# Binder design review: ribonuclease P protein component

The target is the ribonuclease P protein component from Chitinophagaceae.

Target sequence: MAKQFTLNKTERLKRRKIIEQLFSEGRAVTAFPIRVQYKMVDQLAVPLQAGFSVSSRNFKRAVDRNRIKRLIREAYRLQKLPLEQALQTKEQQLALFLIYTGKELPAYALVKEKVEVVLKKLLQTVNGVK

Starting binder sequence: HPPSPDEFGWGNDPEDIEMERLFERYESPPFENLNRRLDEMRRANGGGVDAAEFQRILRAFSREFEEAMRAFVAELRQ

Folding the sequences together gives this model.
């Protein structure tokens, strides 16, 4: 199986301690309707871990929330590689939580575009630009 | 073999469910304020978007969300 666009279980942000650090000490980048909470950490076995959230305030039906999460996850999966490679080269680890902040169901094209913007901002941060 | 994309949810054991429930409780007021302010901006602009007001609303959301998340973590640590 080709591995260049995989998103493995080890890349899942699940550990409570990291989630606590992320939301108490982390920073954010945005490209509306995508917000990414992020923090450099040193407890990961992989360069990147990610979690995904869609507000139950904006989307009362689980089917709609799950659809949006899948769109964001897919956009992330296909575009994360440059960020992963930069982190691996610098021997750094990054925790992300991608949050959908829009009120409308998005088209994938919008999700793909805005996920690209936030990942490029993170790559600039990892490379020391800003 | 690789897991499916759907495996990146909050998880299903009791601690995961409690954590997700708590997160949703704390995120609600910032999202409610965001939605209200965006609606008000659109009404004031004939349904359109004023770029400067839009950015101000997003910055306010970011501050309110960060405050809510610190409160979420504080409660989670209890």

All structures and binding changes here are a model's predictions, not laboratory measurements.

## Design 1: glutamate 32 to aspartate, methionine 69 to arginine

In the starting binder, the initial baseline, Glu32 in helix 1 forms a salt bridge with target Arg57, and Met69 in helix 2 rests against target Phe23. Together the replacements are predicted to diminish binding sharply, and the model cannot place the binder reliably. Aspartate may be too short for the bridge, or arginine may bring charge into a hydrophobic contact.

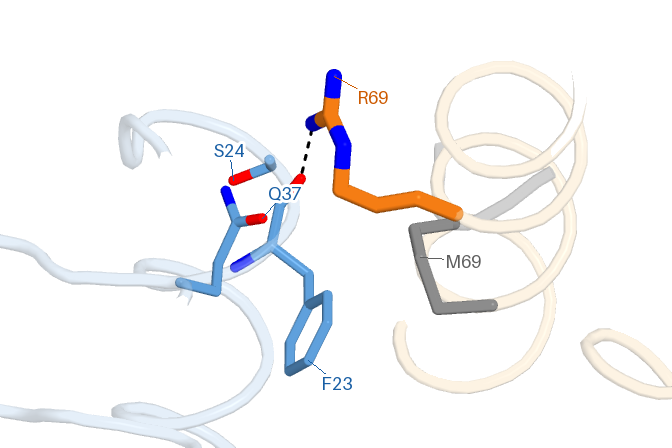
Methionine 69 to arginine near target Phe23, Ser24 and Gln37, with the old side chain gray, the new one orange and target residues blue. Each close-up shows one of several predicted models, with close polar atoms joined by dashes; the discussion ignores those that don't recur across predictions.

## Design 2: asparagine 35 to serine, aspartate 39 to isoleucine

In binder helix 1, Asn35 hydrogen-bonds to target Asn58, and Asp39 pairs with target Lys103. The modelled interface deteriorates badly, leaving no trustworthy pose. Losing polar links to these target loops is a plausible cause, though either replacement could be responsible.

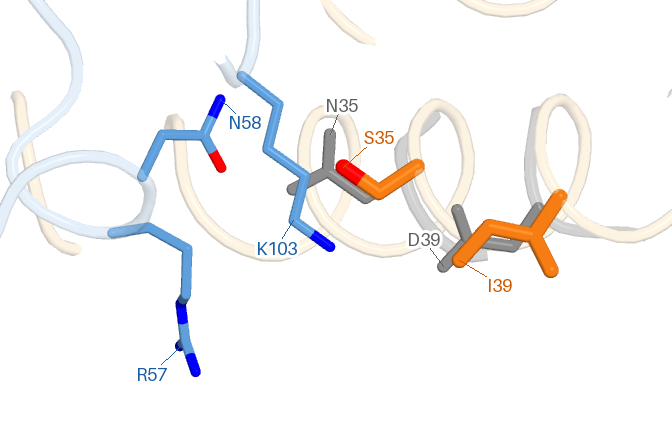
Asparagine 35 to serine and aspartate 39 to isoleucine, with target Arg57, Asn58 and Lys103.

## Design 3: serine 28 to alanine, leucine 38 to methionine

Binder Ser28 and Leu38, both in helix 1, only graze target Arg57 and Phe32, respectively. The pair is predicted to be beneficial and enters the baseline. Ala28 still just brushes target Arg57, Met38 has no lasting target contact, and binder Phe65 gains packing against target Phe23. Alanine's preference for helices may help, but neither replacement is tested alone.

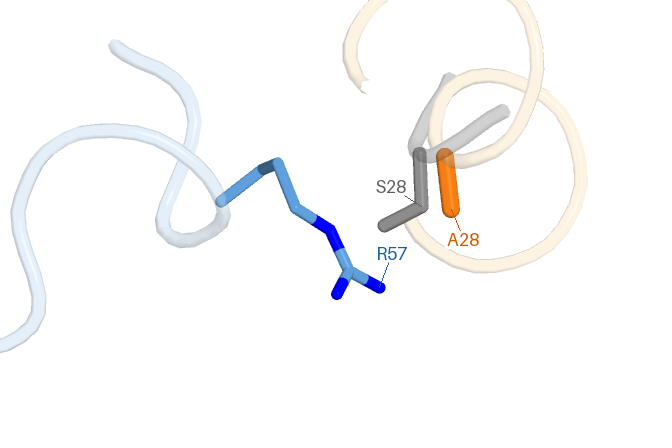
Serine 28 to alanine beside target Arg57.

## Design 4: phenylalanine 23 to histidine, arginine 77 to glutamine

Binder Phe23, in helix 1, lies against the target's own Phe23, while Arg77 in helix 2 forms a salt bridge with target Glu20. By the model, this design is far less likely to bind. Its placement is uncertain, perhaps because a more polar ring and a lost charge both loosen its hold on the same target helix.

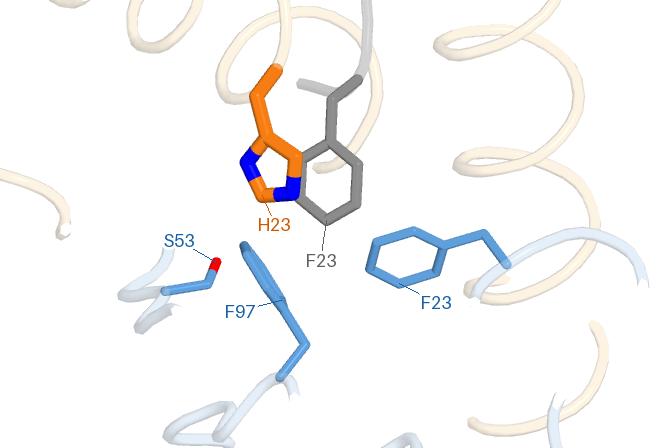
Phenylalanine 23 to histidine, with target Phe23, Ser53 and Phe97.

## Design 5: glutamate 66 to glutamine

Glu66 in binder helix 2 makes a salt bridge with target Arg35. The modelled interaction gets stronger, and Gln66 is carried forward. It trades the bridge for hydrogen bonds to target Gln37 and the backbone of target Phe23. An amide can donate hydrogen bonds as well as accept them, which may suit this spot better than a carboxylate.

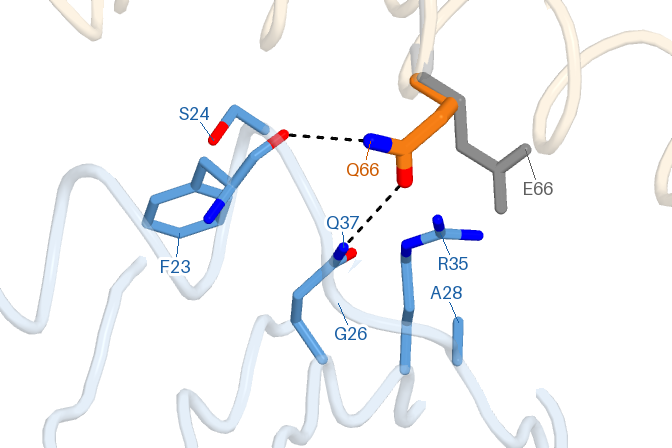
Glutamate 66 to glutamine among target Phe23, Ser24, Gly26, Ala28, Arg35 and Gln37.

## Design 6: alanine 51 to proline

Binder Ala51, in helix 2, has no persistent contact with the target. The replacement is predicted to be neutral and is not kept. Pro51 also stays clear of the target, and is probably tolerated because proline does little harm near the start of a helix.

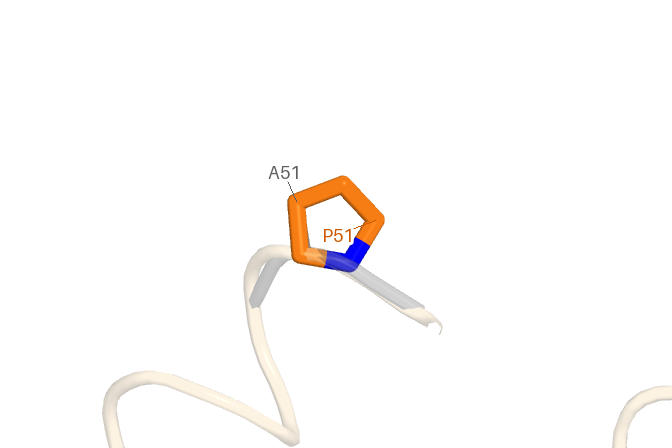
Alanine 51 to proline, with no target residue close enough to draw.

## Design 7: glutamate 7 to lysine, asparagine 35 to lysine

Glu7, in the binder's N-terminal loop, lightly touches target Arg12 and Arg70. Binder Asn35 hydrogen-bonds to target Asn58 and leans on target Lys103. The modelled interaction gets weaker, so the baseline stands. Lys7 skims target Phe52 and Lys69, and Lys35 loses the hydrogen bond. Despite some new packing elsewhere, binder Arg42 now sits near the like charge of target Lys103. Extra positive charge probably suits this basic surface poorly.

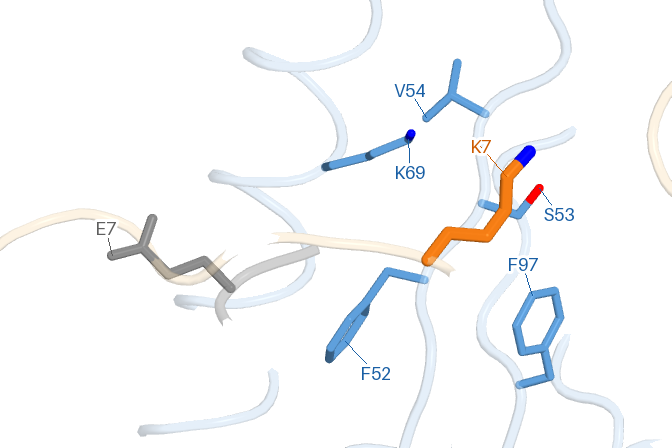
Glutamate 7 to lysine, with the old binder laid onto the new pose, near target Phe52, Ser53, Val54, Lys69 and Phe97.

## Design 8: phenylalanine 23 to serine

Here the binder ring that meets target Phe23 is replaced on its own. The change is predicted to be strongly deleterious, and no dependable pose emerges. Like design 4, this suggests that the position needs a large nonpolar side chain.

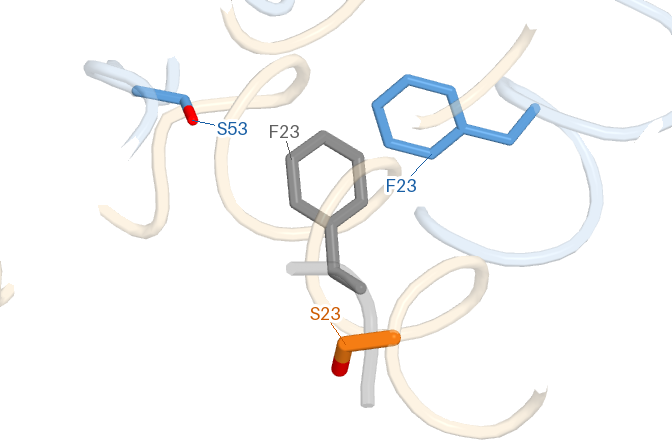
Phenylalanine 23 to serine, overlaid on the baseline pose, with target Phe23 and Ser53.

## Design 9: glutamate 20 to glutamine, phenylalanine 54 to tryptophan, leucine 76 to alanine

Binder Glu20, in helix 1, just reaches target Lys69. In helix 2, Phe54 contacts target Phe32, and Leu76 meets target Arg16 through both packing and a backbone hydrogen bond. The combination is predicted to diminish binding. Gln20 loses touch with the target, Trp54 keeps its partner, and Ala76 retains only the hydrogen bond. Binder Phe8 also shifts from target Lys69 to Phe52. The missing leucine bulk is a plausible cause, though it is not isolated.

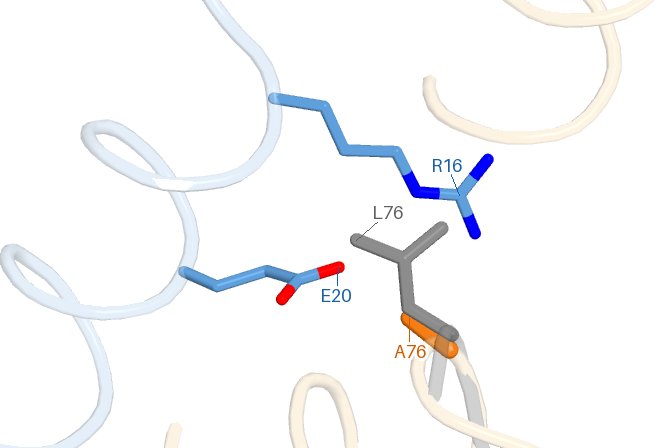
Leucine 76 to alanine beside target Arg16 and Glu20.

## Design 10: serine 4 to aspartate

Ser4, in the binder's N-terminal loop, has no stable partner on the target. The modelled interaction is essentially unchanged, and the baseline stays. Asp4 finds no partner either, so its charge seems to have little to act on.

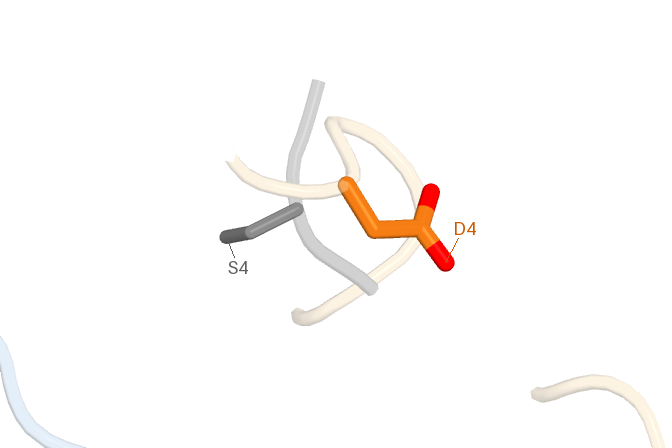
Serine 4 to aspartate, with no target residue near enough to show.

## Design 11: phenylalanine 8 to tyrosine, glutamine 66 to asparagine

In the baseline, binder loop residue Phe8 sits against target Lys69, and Gln66 hydrogen-bonds to target Gln37 and the target Phe23 backbone. By the model, this design is about as likely to bind, and it is set aside. Tyr8 contacts target Asn66, Arg70 and Arg73, while binder Asn66 hydrogen-bonds to target Arg35. The new contacts may simply offset the old.

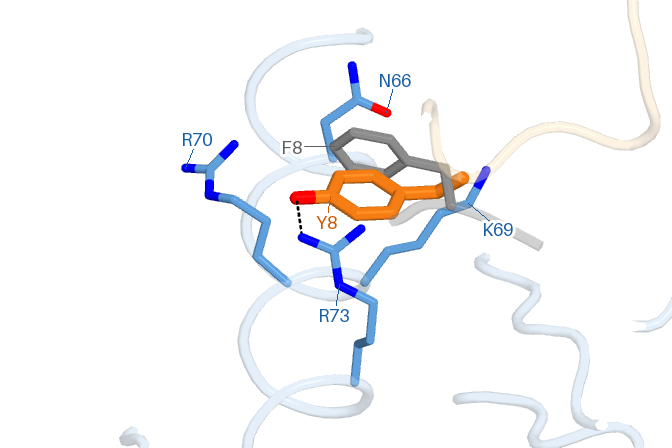
Phenylalanine 8 to tyrosine, with target Asn66, Lys69, Arg70 and Arg73.

## Design 12: phenylalanine 31 to methionine

Phe31 in binder helix 1 nestles among target Ser55, Arg57 and Thr101. Methionine is predicted to be neutral and is not adopted. It touches target Arg57, Asn58 and Thr101, while contacts elsewhere are both gained and lost. An aromatic ring appears unnecessary here.

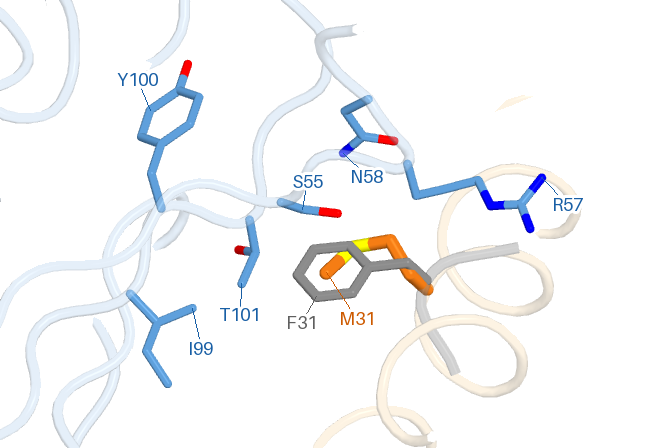
Phenylalanine 31 to methionine among target Ser55, Arg57, Asn58, Ile99, Tyr100 and Thr101.

## Design 13: leucine 76 to arginine

Binder Leu76 lies against target Arg16 and makes a backbone hydrogen bond to it. With arginine, the modelled interface deteriorates severely, and the binder has no reliable position. Repulsion between the two arginines is a likely reason.

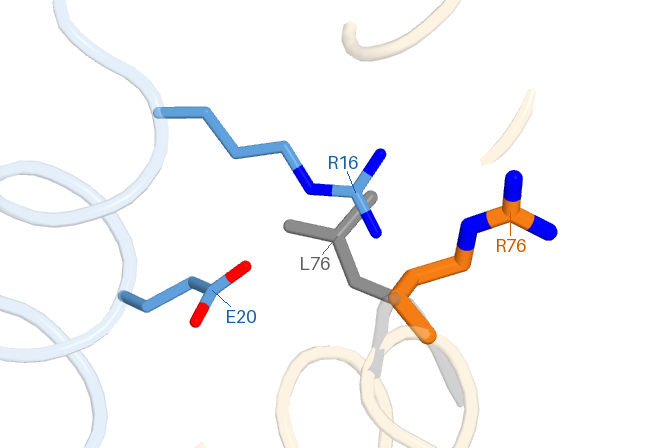
Leucine 76 to arginine, overlaid on the baseline pose, with target Arg16 and Glu20.

## Design 14: leucine 76 to glutamine, arginine 77 to valine

These neighbors at the end of binder helix 2 engage target Arg16 and Glu20, respectively. The modelled interaction gets much weaker, with no credible pose to inspect. Valine cannot form the salt bridge, and glutamine may pack less well than leucine; their separate effects are unknown.

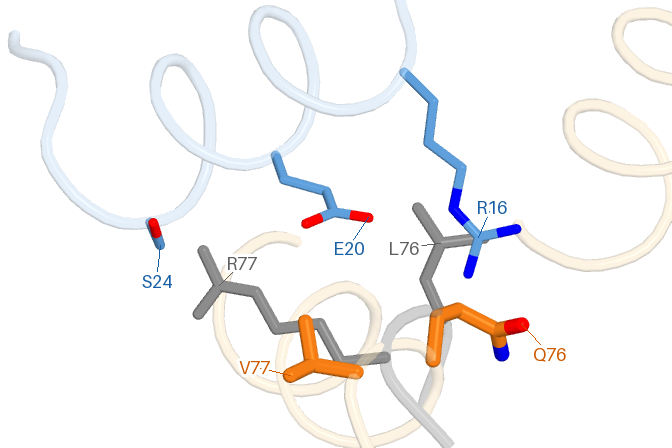
Leucine 76 to glutamine and arginine 77 to valine, overlaid on the baseline pose, with target Arg16, Glu20 and Ser24.

## Design 15: phenylalanine 8 to glutamine, phenylalanine 65 to valine

Binder Phe8 contacts target Lys69, and Phe65 in helix 2 covers target strand residues Arg35 and Ile99. The pair is predicted to be highly deleterious, and the model settles on no clear arrangement. Valine may be too small to reach the strands, but the loss of the loop's ring could matter too.

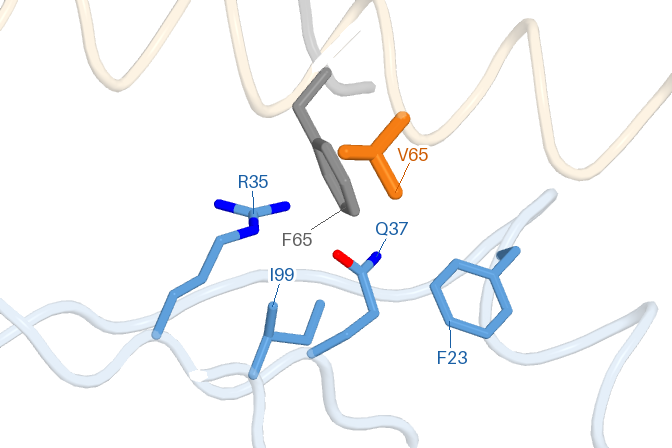
Phenylalanine 65 to valine, with target Phe23, Arg35, Gln37 and Ile99.

## Design 16: phenylalanine 72 to alanine

Phe72 in binder helix 2 makes only glancing contact with target Phe23. Alanine is predicted to diminish binding greatly, leaving the pose unresolved. So light a contact does not explain the result; the ring may brace the binder's helices or its neighboring interface residues.

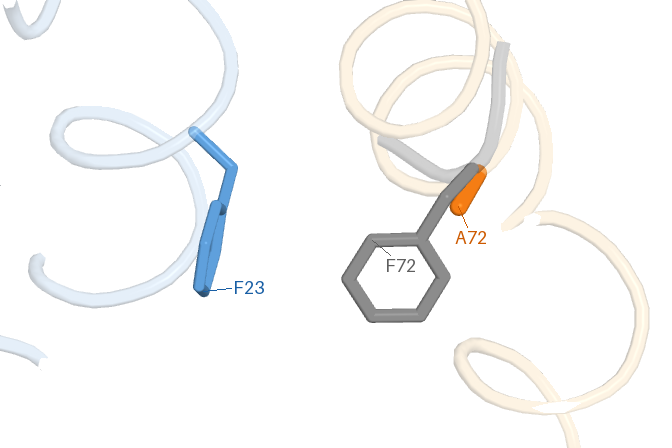
Phenylalanine 72 to alanine, overlaid on the baseline pose, beside target Phe23.

## Design 17: glutamate 7 to phenylalanine

Binder Glu7 is only loosely associated with target Arg12 and Arg70. The modelled interface holds level, and the baseline is retained. Phe7 rests on target Arg73, while binder Pro3 and Phe23 pick up target Asn66 and Phe97, respectively. Added packing may compensate for the lost negative charge.

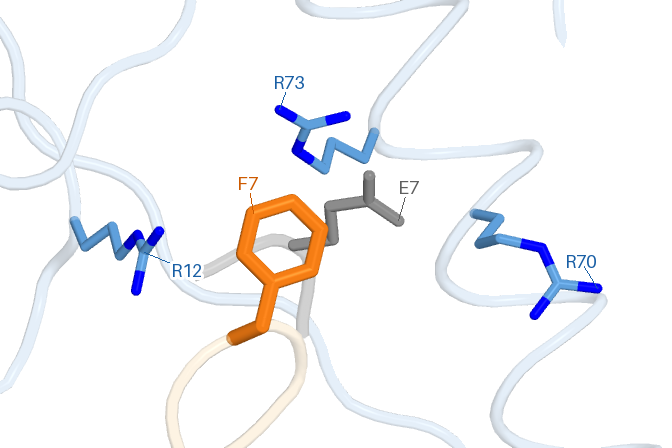
Glutamate 7 to phenylalanine near target Arg12, Arg70 and Arg73.

## Design 18: glutamate 7 to aspartate, arginine 25 to lysine, phenylalanine 31 to leucine

Binder Glu7 brushes target Arg12 and Arg70. In helix 1, Arg25 has no regular target contact, and Phe31 meets target Ser55, Arg57 and Thr101. The combination is predicted to boost binding and becomes the baseline.

Asp7 forms a salt bridge with target Lys69, Lys25 stays off the interface, and Leu31 keeps only target Thr101. Binder Phe8 moves from target Lys69 to Leu7 and Arg12, and binder Asp6 gains a backbone hydrogen bond to target Arg73, although binder Trp10 and Met19 lose some packing. A better-seated loop may explain the gain, but no single replacement can be credited.

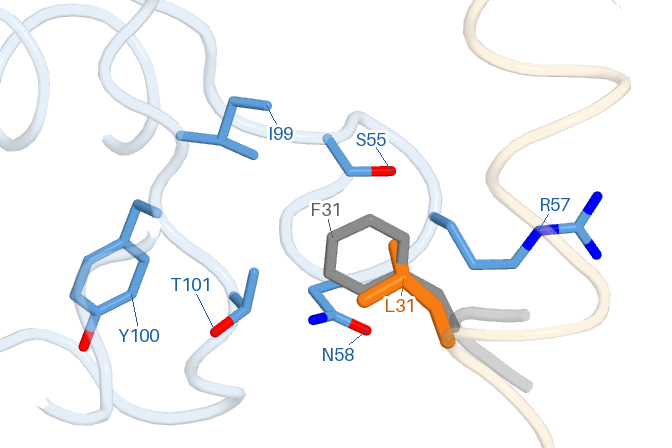
Phenylalanine 31 to leucine among target Ser55, Arg57, Asn58, Ile99, Tyr100 and Thr101.

## The resulting binder

Design 18 is the best overall and, by the model, far more likely to bind than the starting binder. It carries Asp7, Lys25, Ala28, Leu31, Met38 and Gln66.

Final sequence: HPPSPDDFGWGNDPEDIEMERLFEKYEAPPLENLNRRMDEMRRANGGGVDAAEFQRILRAFSREFQEAMRAFVAELRQ

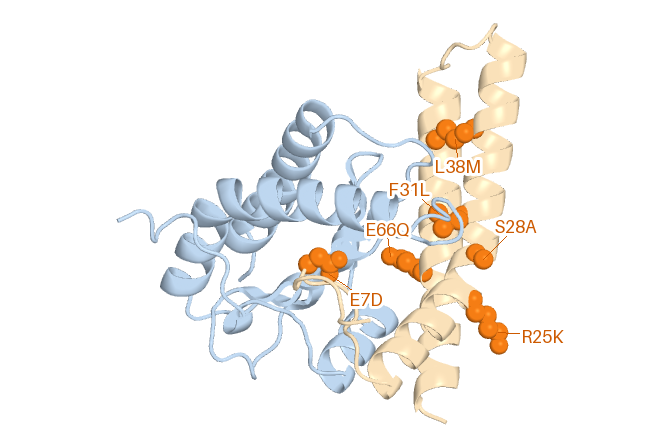
The whole final complex, with the target pale blue, the binder pale orange and side chains that differ from the start as orange spheres.

## What this target wants from a binder

The predictions favor a hydrophobic center, with binder Phe23, Met69, Phe72 and Val73 gathered around target Phe23. Single replacements support large nonpolar side chains most directly at binder positions 23 and 72. Binder Phe65 extends this surface over target Arg35 and Ile99, while binder Phe54 and Leu58 cover target Phe32. At binder position 31, phenylalanine, methionine and leucine all reach target Thr101.

Around that center, the model prefers complementary polar groups: binder Asp7 with target Lys69, binder Glu32 with target Arg57, binder Asn35 with target Asn58, and binder Arg77 with target Glu20. The evidence for each comes from combined replacements. It also favors leucine at binder position 76, an aromatic ring at 8, and a neutral amide at 66, although Gln66's hydrogen bonds are not evident in the final complex.

The predictions argue against shrinking the central aromatic residues, making the hydrophobic center more polar, or adding positive charge near target Arg16, Lys69 or Lys103. Light contact with the target does not make a residue safe to remove, as binder Phe72 shows.